Q: The target is a PepSY domain-containing protein from Microbacteriaceae.

Target sequence: MTPREAVATAQESHPGDLQSLELTTTRSGVVYRVELATAENEADVVVDATDGVLLDSRIERSDSFDPADPAISLSDVIDAQDAMQSANTIIDGPVESWTLTHSDGRLVYQVDFEGKDREIDVDAFTGDVVEIDD

Starting minibinder: SEEERREFEEKIRAASARLVERVRDLKPGESAEEEVVFRDGSTVTLRVERNGNTATAEIRPGPRLPAFVPTSEVMRLLYELFERLNAVLAAQ

Co-folded model of the target and the binder:
Amino acid sequence: MTPREAVATAQESHPGDLQSLELTTTRSGVVYRVELATAENEADVVVDATDGVLLDSRIERSDSFDPADPAISLSDVIDAQDAMQSANTIIDGPVESWTLTHSDGRLVYQVDFEGKDREIDVDAFTGDVVEIDD
Amino acid sequence: SEEERREFEEKIRAASARLVERVRDLKPGESAEEEVVFRDGSTVTLRVERNGNTATAEIRPGPRLPAFVPTSEVMRLLYELFERLNAVLAAQ
């Protein structure tokens, strides 16, 4: 299933703007984690990336008065495959997960590698590797 | 089947009602769960955690996921639980 399909699945029941999207490898397989938000609520939805079956979902009130980061539009960002290729120019090896999210006001793919303790941020619009500050 | 979907909805709503009755008795930070078992042996766990005057609601299918229920229906029932929990707490 594609990133767009995962977000659409989550939005069927949870109105809200996309706040983050993660693809990660687990012992049970590959999953998408979708975070949606409205002014008052946050929802998390976890689905199996192969067949879209629901694995977990939760809803809570937002406690923050800080404004949420802008909603993510998947039509505006580079494909996750291109982001992983950019991160691979810095770290060689298989990707364990990626997360599309805002970091310090910038929309990035945060890419984690199997067996490594270092995360590579890739600008979600340009594909440029963002300076690593861990 | 229609019968399986009706069973799913009835059992989830019954477990939700029990959780709604309990939420006032939870201290902040406490949680309660209801495991729902269907006739085919599959399970779904509903969980509520009280966060001050609001509650978090969670639904997690068991290791044997019932294939007969669409994700959208599961999420709708979770949203119903969430709203009922928080309406009860807001009335305090």

A: All structures and outcomes here are computed predictions, with nothing measured in a lab.

Q: What does M75->T/F82->Y/N86->D do to the binder?

A: On its second helix, M75 touches target S13, H14, L54 and S57, F82 covers target N41, I59, E60 and R61, and N86 grazes that arginine. Predicted binding is about unchanged, so the start remains the working design. Y82 adds hydrogen bonds and D86 pairs with target R61, but binder E83 loses that pairing and T75 reaches less far. Gains and losses may cancel.

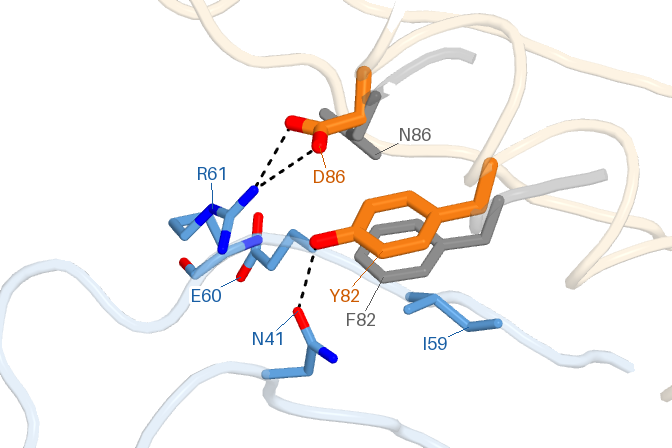
F82->Y/N86->D beside target N41, I59, E60 and R61, with old side chains gray, new ones orange and target residues blue. These views use one predicted model apiece and draw its polar contacts as dashes; some don't hold up in repeat predictions, and the text doesn't count them.

Q: What about E58->T/L65->F/F82->I?

A: E58, on the binder's third strand, lies against target D56 and R58, loop residue L65 touches target V53, and F82 covers the patch around target I59. The modelled interaction gets much weaker, and the mutations are dropped. No reliable bound arrangement emerges, so contacts cannot explain why.

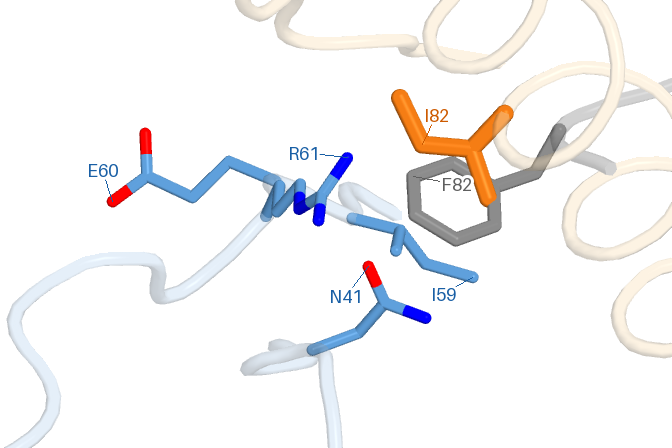
F82->I with target N41, I59, E60 and R61.

Q: And A57->F/E58->R/S72->Y?

A: Binder A57 pairs backbones with target I59, E58 sits near the like-charged target D56, and S72 has a backbone hydrogen bond with target S13. This candidate is predicted to diminish binding greatly. The new arginine forms a salt bridge with target D56, but binder R60 loses that neighbor, and Y72 meets target E12 instead. The added bulk may disturb the fit.

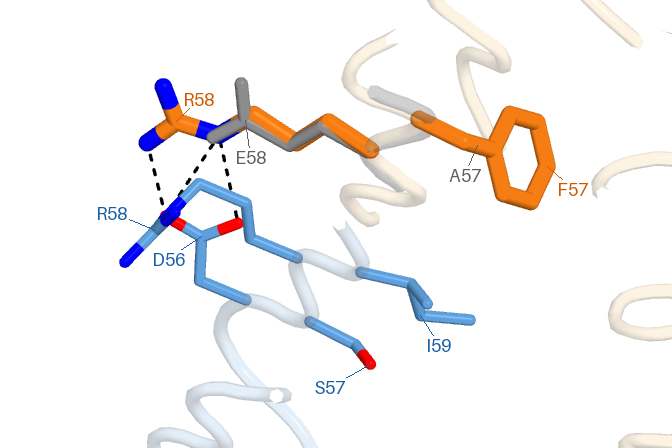
A57->F/E58->R beside target D56 through I59.

Q: How does P61->F fare?

A: P61, on the third strand, rests against target L55. The modelled interaction gets stronger, and this becomes the working design. F61 contacts target L54 and L55 and forms a backbone hydrogen bond with the latter. Proline lacks an amide hydrogen, so replacing it probably extends the strand pairing while covering more hydrophobic surface.

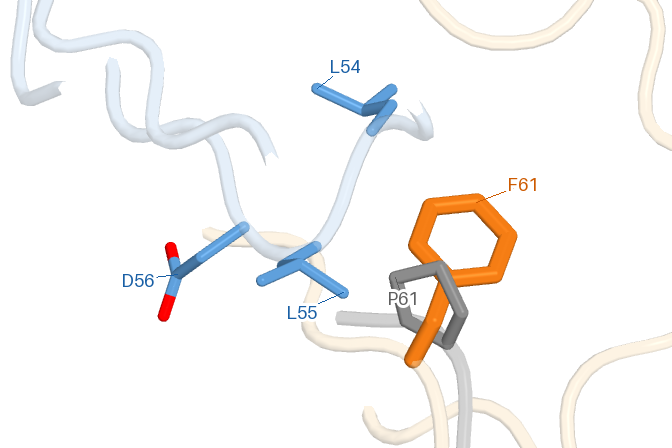
P61->F beside target L54, L55 and D56.

Q: What happens with E58->W/S72->L/F82->W?

A: Binder E58 now has a salt bridge with target R58, S72 skims target S13, and F82 occupies its usual patch. The combination is expected to diminish binding and is set aside. W82 keeps the same partners, but the salt bridges from binder positions 58 and 83 disappear, which may outweigh L72's added contact with target E12 and S13.

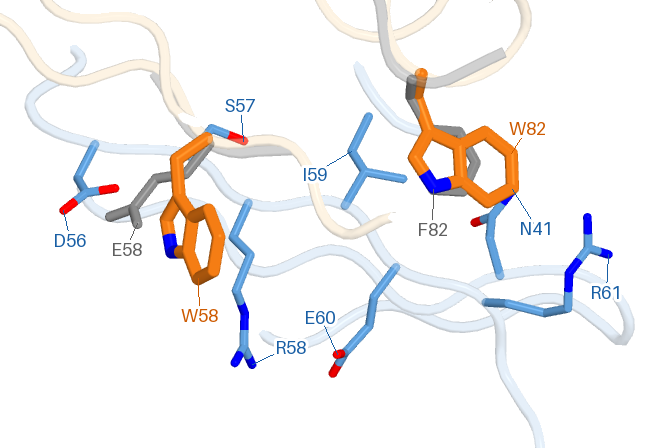
E58->W/F82->W with target N41 and D56 through R61.

Q: What does F82->I do alone?

A: The phenylalanine spans target N41, I59, E60 and R61. Without it, the modelled interaction gets far weaker. Isoleucine only grazes target I59, and binder E83 loses its salt bridge to target R61. A side chain that branches next to the backbone seems unable to fill this patch.

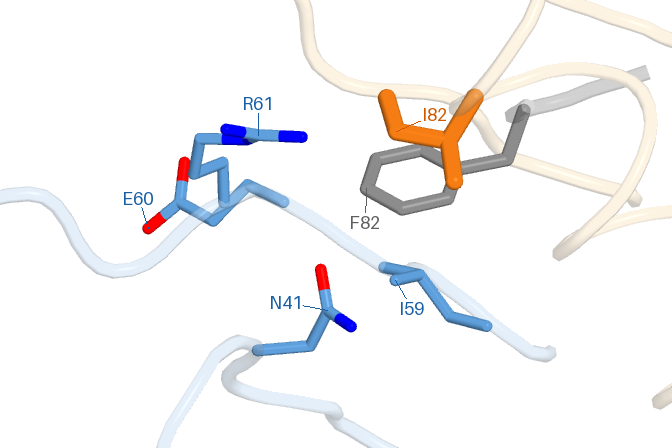
F82->I beside target N41, I59, E60 and R61.

Q: And F82->A?

A: This removes the same ring from the same patch, and is also predicted to diminish binding sharply. Alanine hardly reaches target I59, and binder E83 again loses its salt bridge. Together, the two single mutations suggest that position 82 is an anchor.

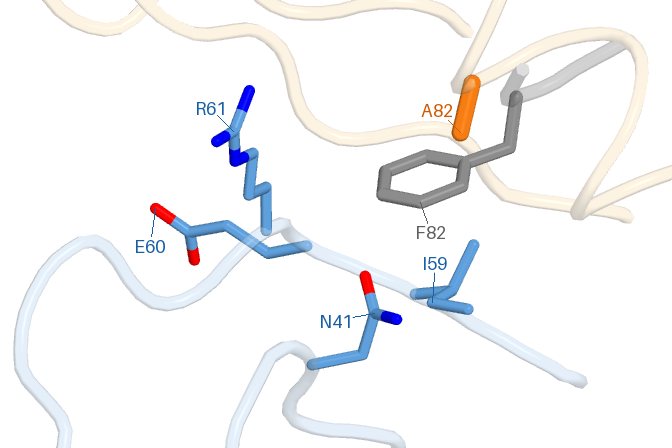
F82->A beside target N41, I59, E60 and R61.

Q: What comes of Y79->F?

A: Y79, on the second helix, leans on target H14 and I59. The modelled interaction holds about steady, and tyrosine stays. F79 retains only the contact with target I59, suggesting that the hydroxyl contributes little here.

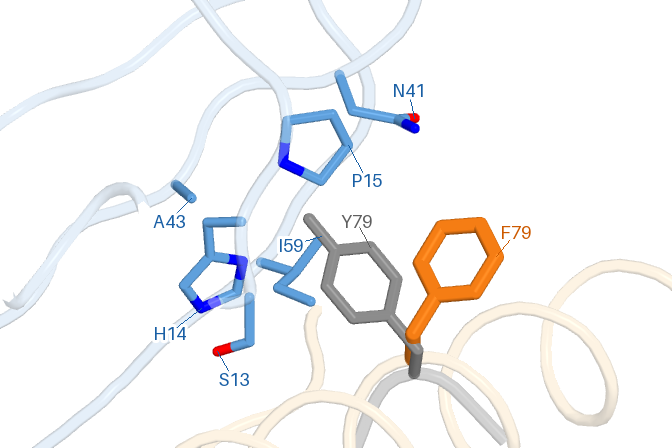
Y79->F among target S13, H14, P15 and I59.

Q: How about I59->E/S72->K/F82->L?

A: Binder I59 touches target S57 and pairs backbones with it, S72 brushes target S13, and F82 fills its patch. Predicted binding stays roughly level, leaving the working design as it is. E59 preserves the backbone bond, L82 still contacts target I59 and E60, and binder N86 picks up target R61. Leucine branches farther out than isoleucine, so reach may matter more than aromaticity at 82, though the other mutations could be compensating.

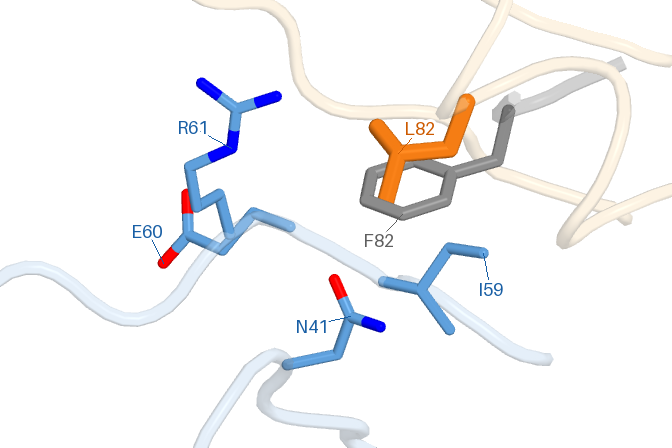
F82->L beside target N41, I59, E60 and R61.

Q: What is the effect of A57->Q/M75->Q/Y79->W?

A: Binder A57 pairs with target I59, M75 spans target S13, H14, L54 and S57, and Y79 meets target H14 and I59. The modelled interaction gets much weaker. W79 reaches target P15 and N41, but Q75 keeps only target S13, and binder V74 and L78 lose contacts too. The helix probably sits less snugly, although no single mutation can be blamed.

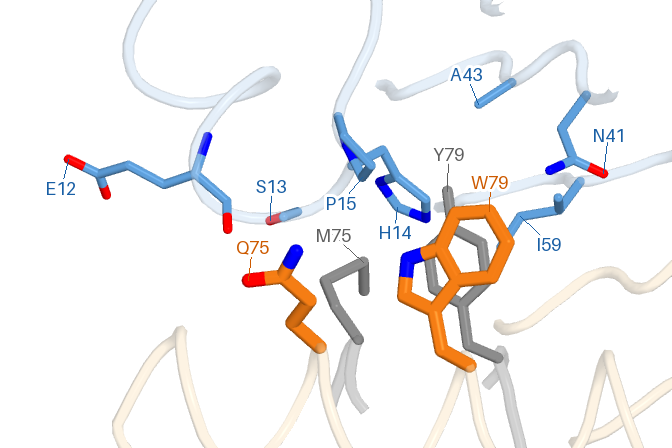
M75->Q/Y79->W near target S13, H14, P15, N41 and I59.

Q: And F61->T/M75->Y/L78->S?

A: Binder F61 covers target L54 and L55, M75 stretches from target S13 to S57, and L78 lies on target S57 and I59. These mutations are predicted to diminish binding. T61 keeps the backbone pairing, but Y75 loses target L54 and S57, and S78 scarcely reaches its partners. Reduced hydrophobic contact is a likely cause.

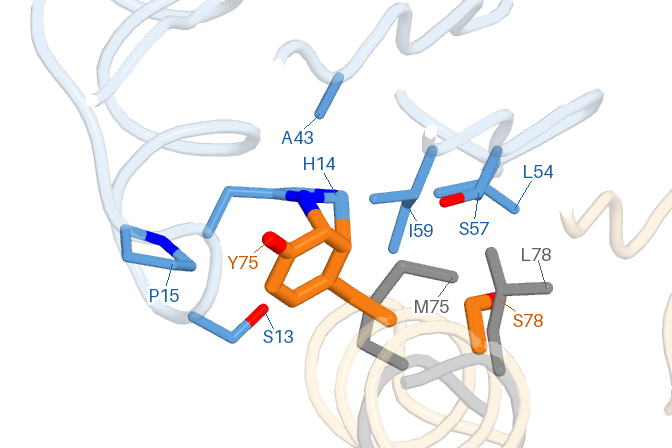
M75->Y/L78->S near target S13, H14, L54, S57 and I59.

Q: What about F61->M/T71->I/R84->G?

A: F61 sits on target L54 and L55. On the binder's second helix, T71 skims target S13 and L54, while R84 has no lasting target contact. The modelled interaction gets stronger, and all three enter the working design. M61 preserves the contacts and backbone bond, I71 settles against target L54, and binder L78 gains target R58. Better hydrophobic cover of target L54 is plausible, but the mutations' shares are unresolved.

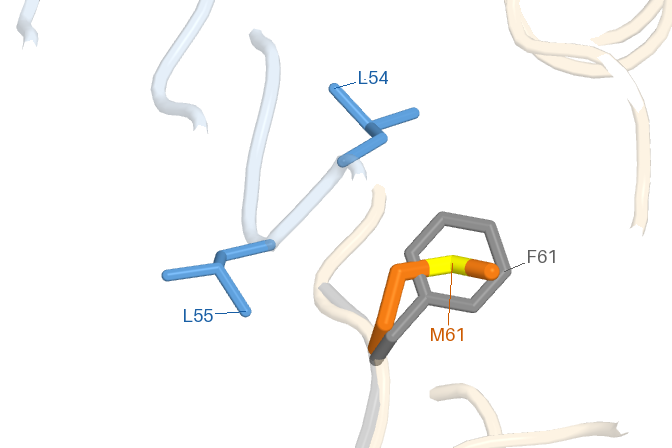
F61->M beside target L54 and L55.

Q: How does P28->V/I59->V/M61->Y turn out?

A: Binder P28 lies in a loop with no regular target partner, I59 pairs with target S57, and M61 covers target L54 and L55. The candidate is expected to diminish binding greatly. Both strand positions keep their contacts, though binder L65, V74 and L78 each lose some. The cause is unclear, and might include an effect of the loop mutation on the binder's fold.

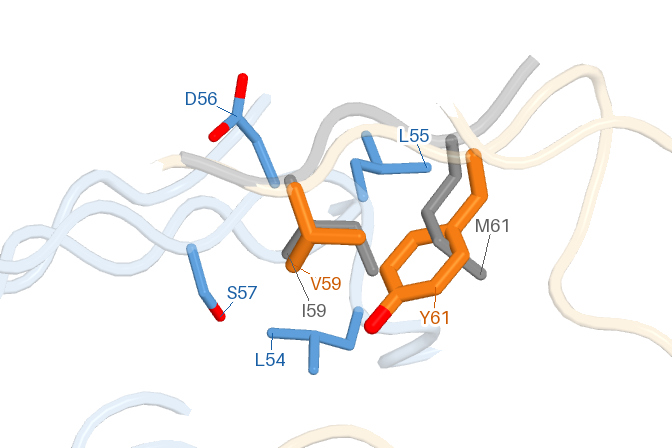
I59->V/M61->Y beside target L54 through S57.

Q: What does T56->A do?

A: T56, on the third strand, touches target R58 and hydrogen-bonds to target E60. Predicted binding is much the same, so the mutation is not adopted. Alanine still touches target E60 without the bond, and binder E49 gains a salt bridge with target R58 as binder E83 loses its own. The hydroxyl appears dispensable.

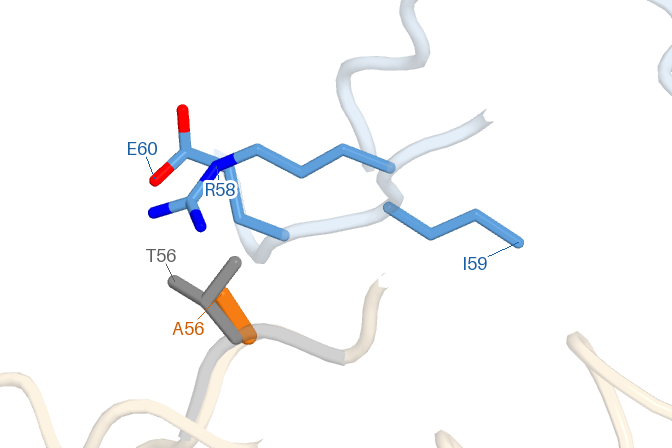
T56->A beside target R58, I59 and E60.

Q: And A55->T/E58->R/E83->Y?

A: Binder A55 grazes target I59, E58 lies against target D56 and R58, and E83 pairs with target R61. The modelled interaction gets weaker. The new arginine forms a salt bridge with target D56, while Y83 trades its position's salt bridge for a hydrogen bond to target N41. Again, matching target D56's charge is not enough to carry a combination, though the contacts single out no culprit.

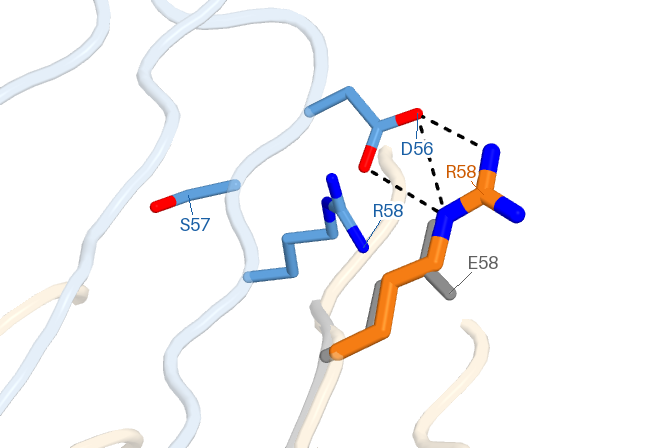
E58->R beside target D56, S57 and R58.

Q: What happens with A55->D?

A: A55, on the third strand, makes only glancing contact with target I59. Even so, the mutation is predicted to diminish binding steeply. Aspartate remains marginal to the interface, while binder I59 and M75 lose their packing against target S57. Repulsion from target E60, or aspartate's poor fit in strands, may shift the pairing.

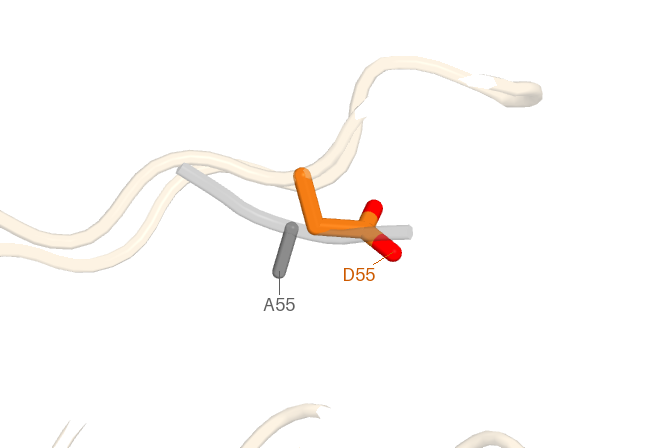
A55->D on the binder, with no target residue near enough to draw.

Q: How about L65->F/L78->W/E83->D?

A: Binder L65 touches target L55, L78 lies along target S57, R58 and I59, and E83 pairs with target R61. The modelled interaction gets far weaker. The binder has no dependable placement, so new contacts are unknown. Tryptophan may crowd the interface, but L65->F also appears in the earlier candidate that could not be placed.

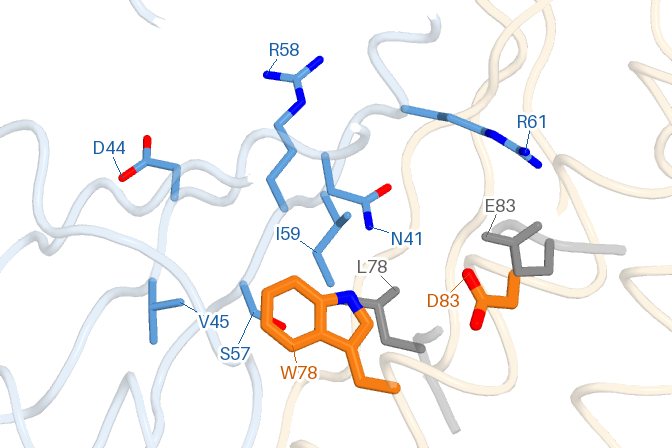
L78->W/E83->D with target N41, V45, S57, R58, I59 and R61.

Q: What comes of T56->A/A67->G/Y79->R?

A: Binder T56 hydrogen-bonds to target E60, loop residue A67 has no consistent target contact, and Y79 rests on target I59. This set is predicted to boost binding and joins the working design. R79 keeps target I59, adds H14 and P15, and hydrogen-bonds to target H14 and the backbone of S13. Binder E49 and E58 also gain salt bridges with target R58. Since T56->A alone changes little, arginine's reach and hydrogen bonding are a likely explanation, though A67->G may contribute.

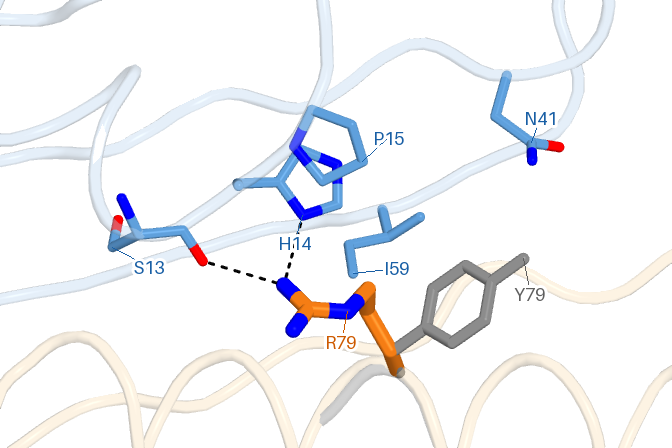
Y79->R among target S13, H14, P15, N41 and I59.

Q: And R60->F?

A: R60, on the third strand, only brushes target L55 and D56. The modelled interaction gets much weaker, so arginine stays. F60 leans on target R58, and binder S72 loses target S13. Removing a positive charge near target D56 may matter, but the direct contacts hardly explain so large a change.

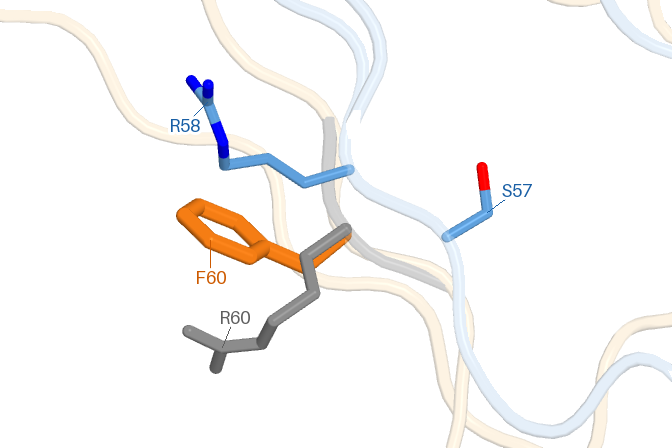
R60->F beside target S57 and R58, with the old binder overlaid on the new pose.

Q: Which design comes out best overall?

A: The one carrying T56->A/P61->M/A67->G/T71->I/Y79->R/R84->G. Its modelled interaction is far stronger than the starting design's, and its interface is confidently predicted.

Final sequence: SEEERREFEEKIRAASARLVERVRDLKPGESAEEEVVFRDGSTVTLRVERNGNTAAAEIRMGPRLPGFVPISEVMRLLRELFEGLNAVLAAQ

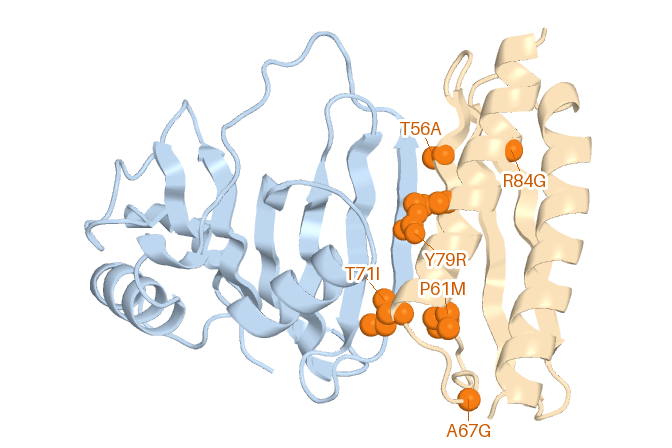
The whole final complex, with the target pale blue, the binder pale orange and side chains that differ from the start as orange spheres.

Q: What does this target want from a binder?

A: The predictions favor a paired strand with a helix packed alongside. Binder positions 57, 59 and 61 make backbone hydrogen bonds to target I59, S57 and L55, and 61 does well with a hydrophobic residue that has a free backbone amide, such as methionine or phenylalanine. Nearby, binder E49 and E58 complement target R58.

On the helix, the favored design places hydrophobic I71, V74, M75 and L78 over the surface around target L54, S57 and I59, with a long hydrogen-bond donor, R79, reaching target S13 and H14. Position 82 needs enough reach to cover target I59 and E60: phenylalanine serves, and tyrosine or leucine is tolerated in combination.

The predictions argue against alanine or isoleucine at binder position 82, aspartate at 55 and phenylalanine at 60. Less certainly, because those mutations come in groups, they discourage serine or tryptophan at 78, phenylalanine at 65 and replacing the glutamate at 58.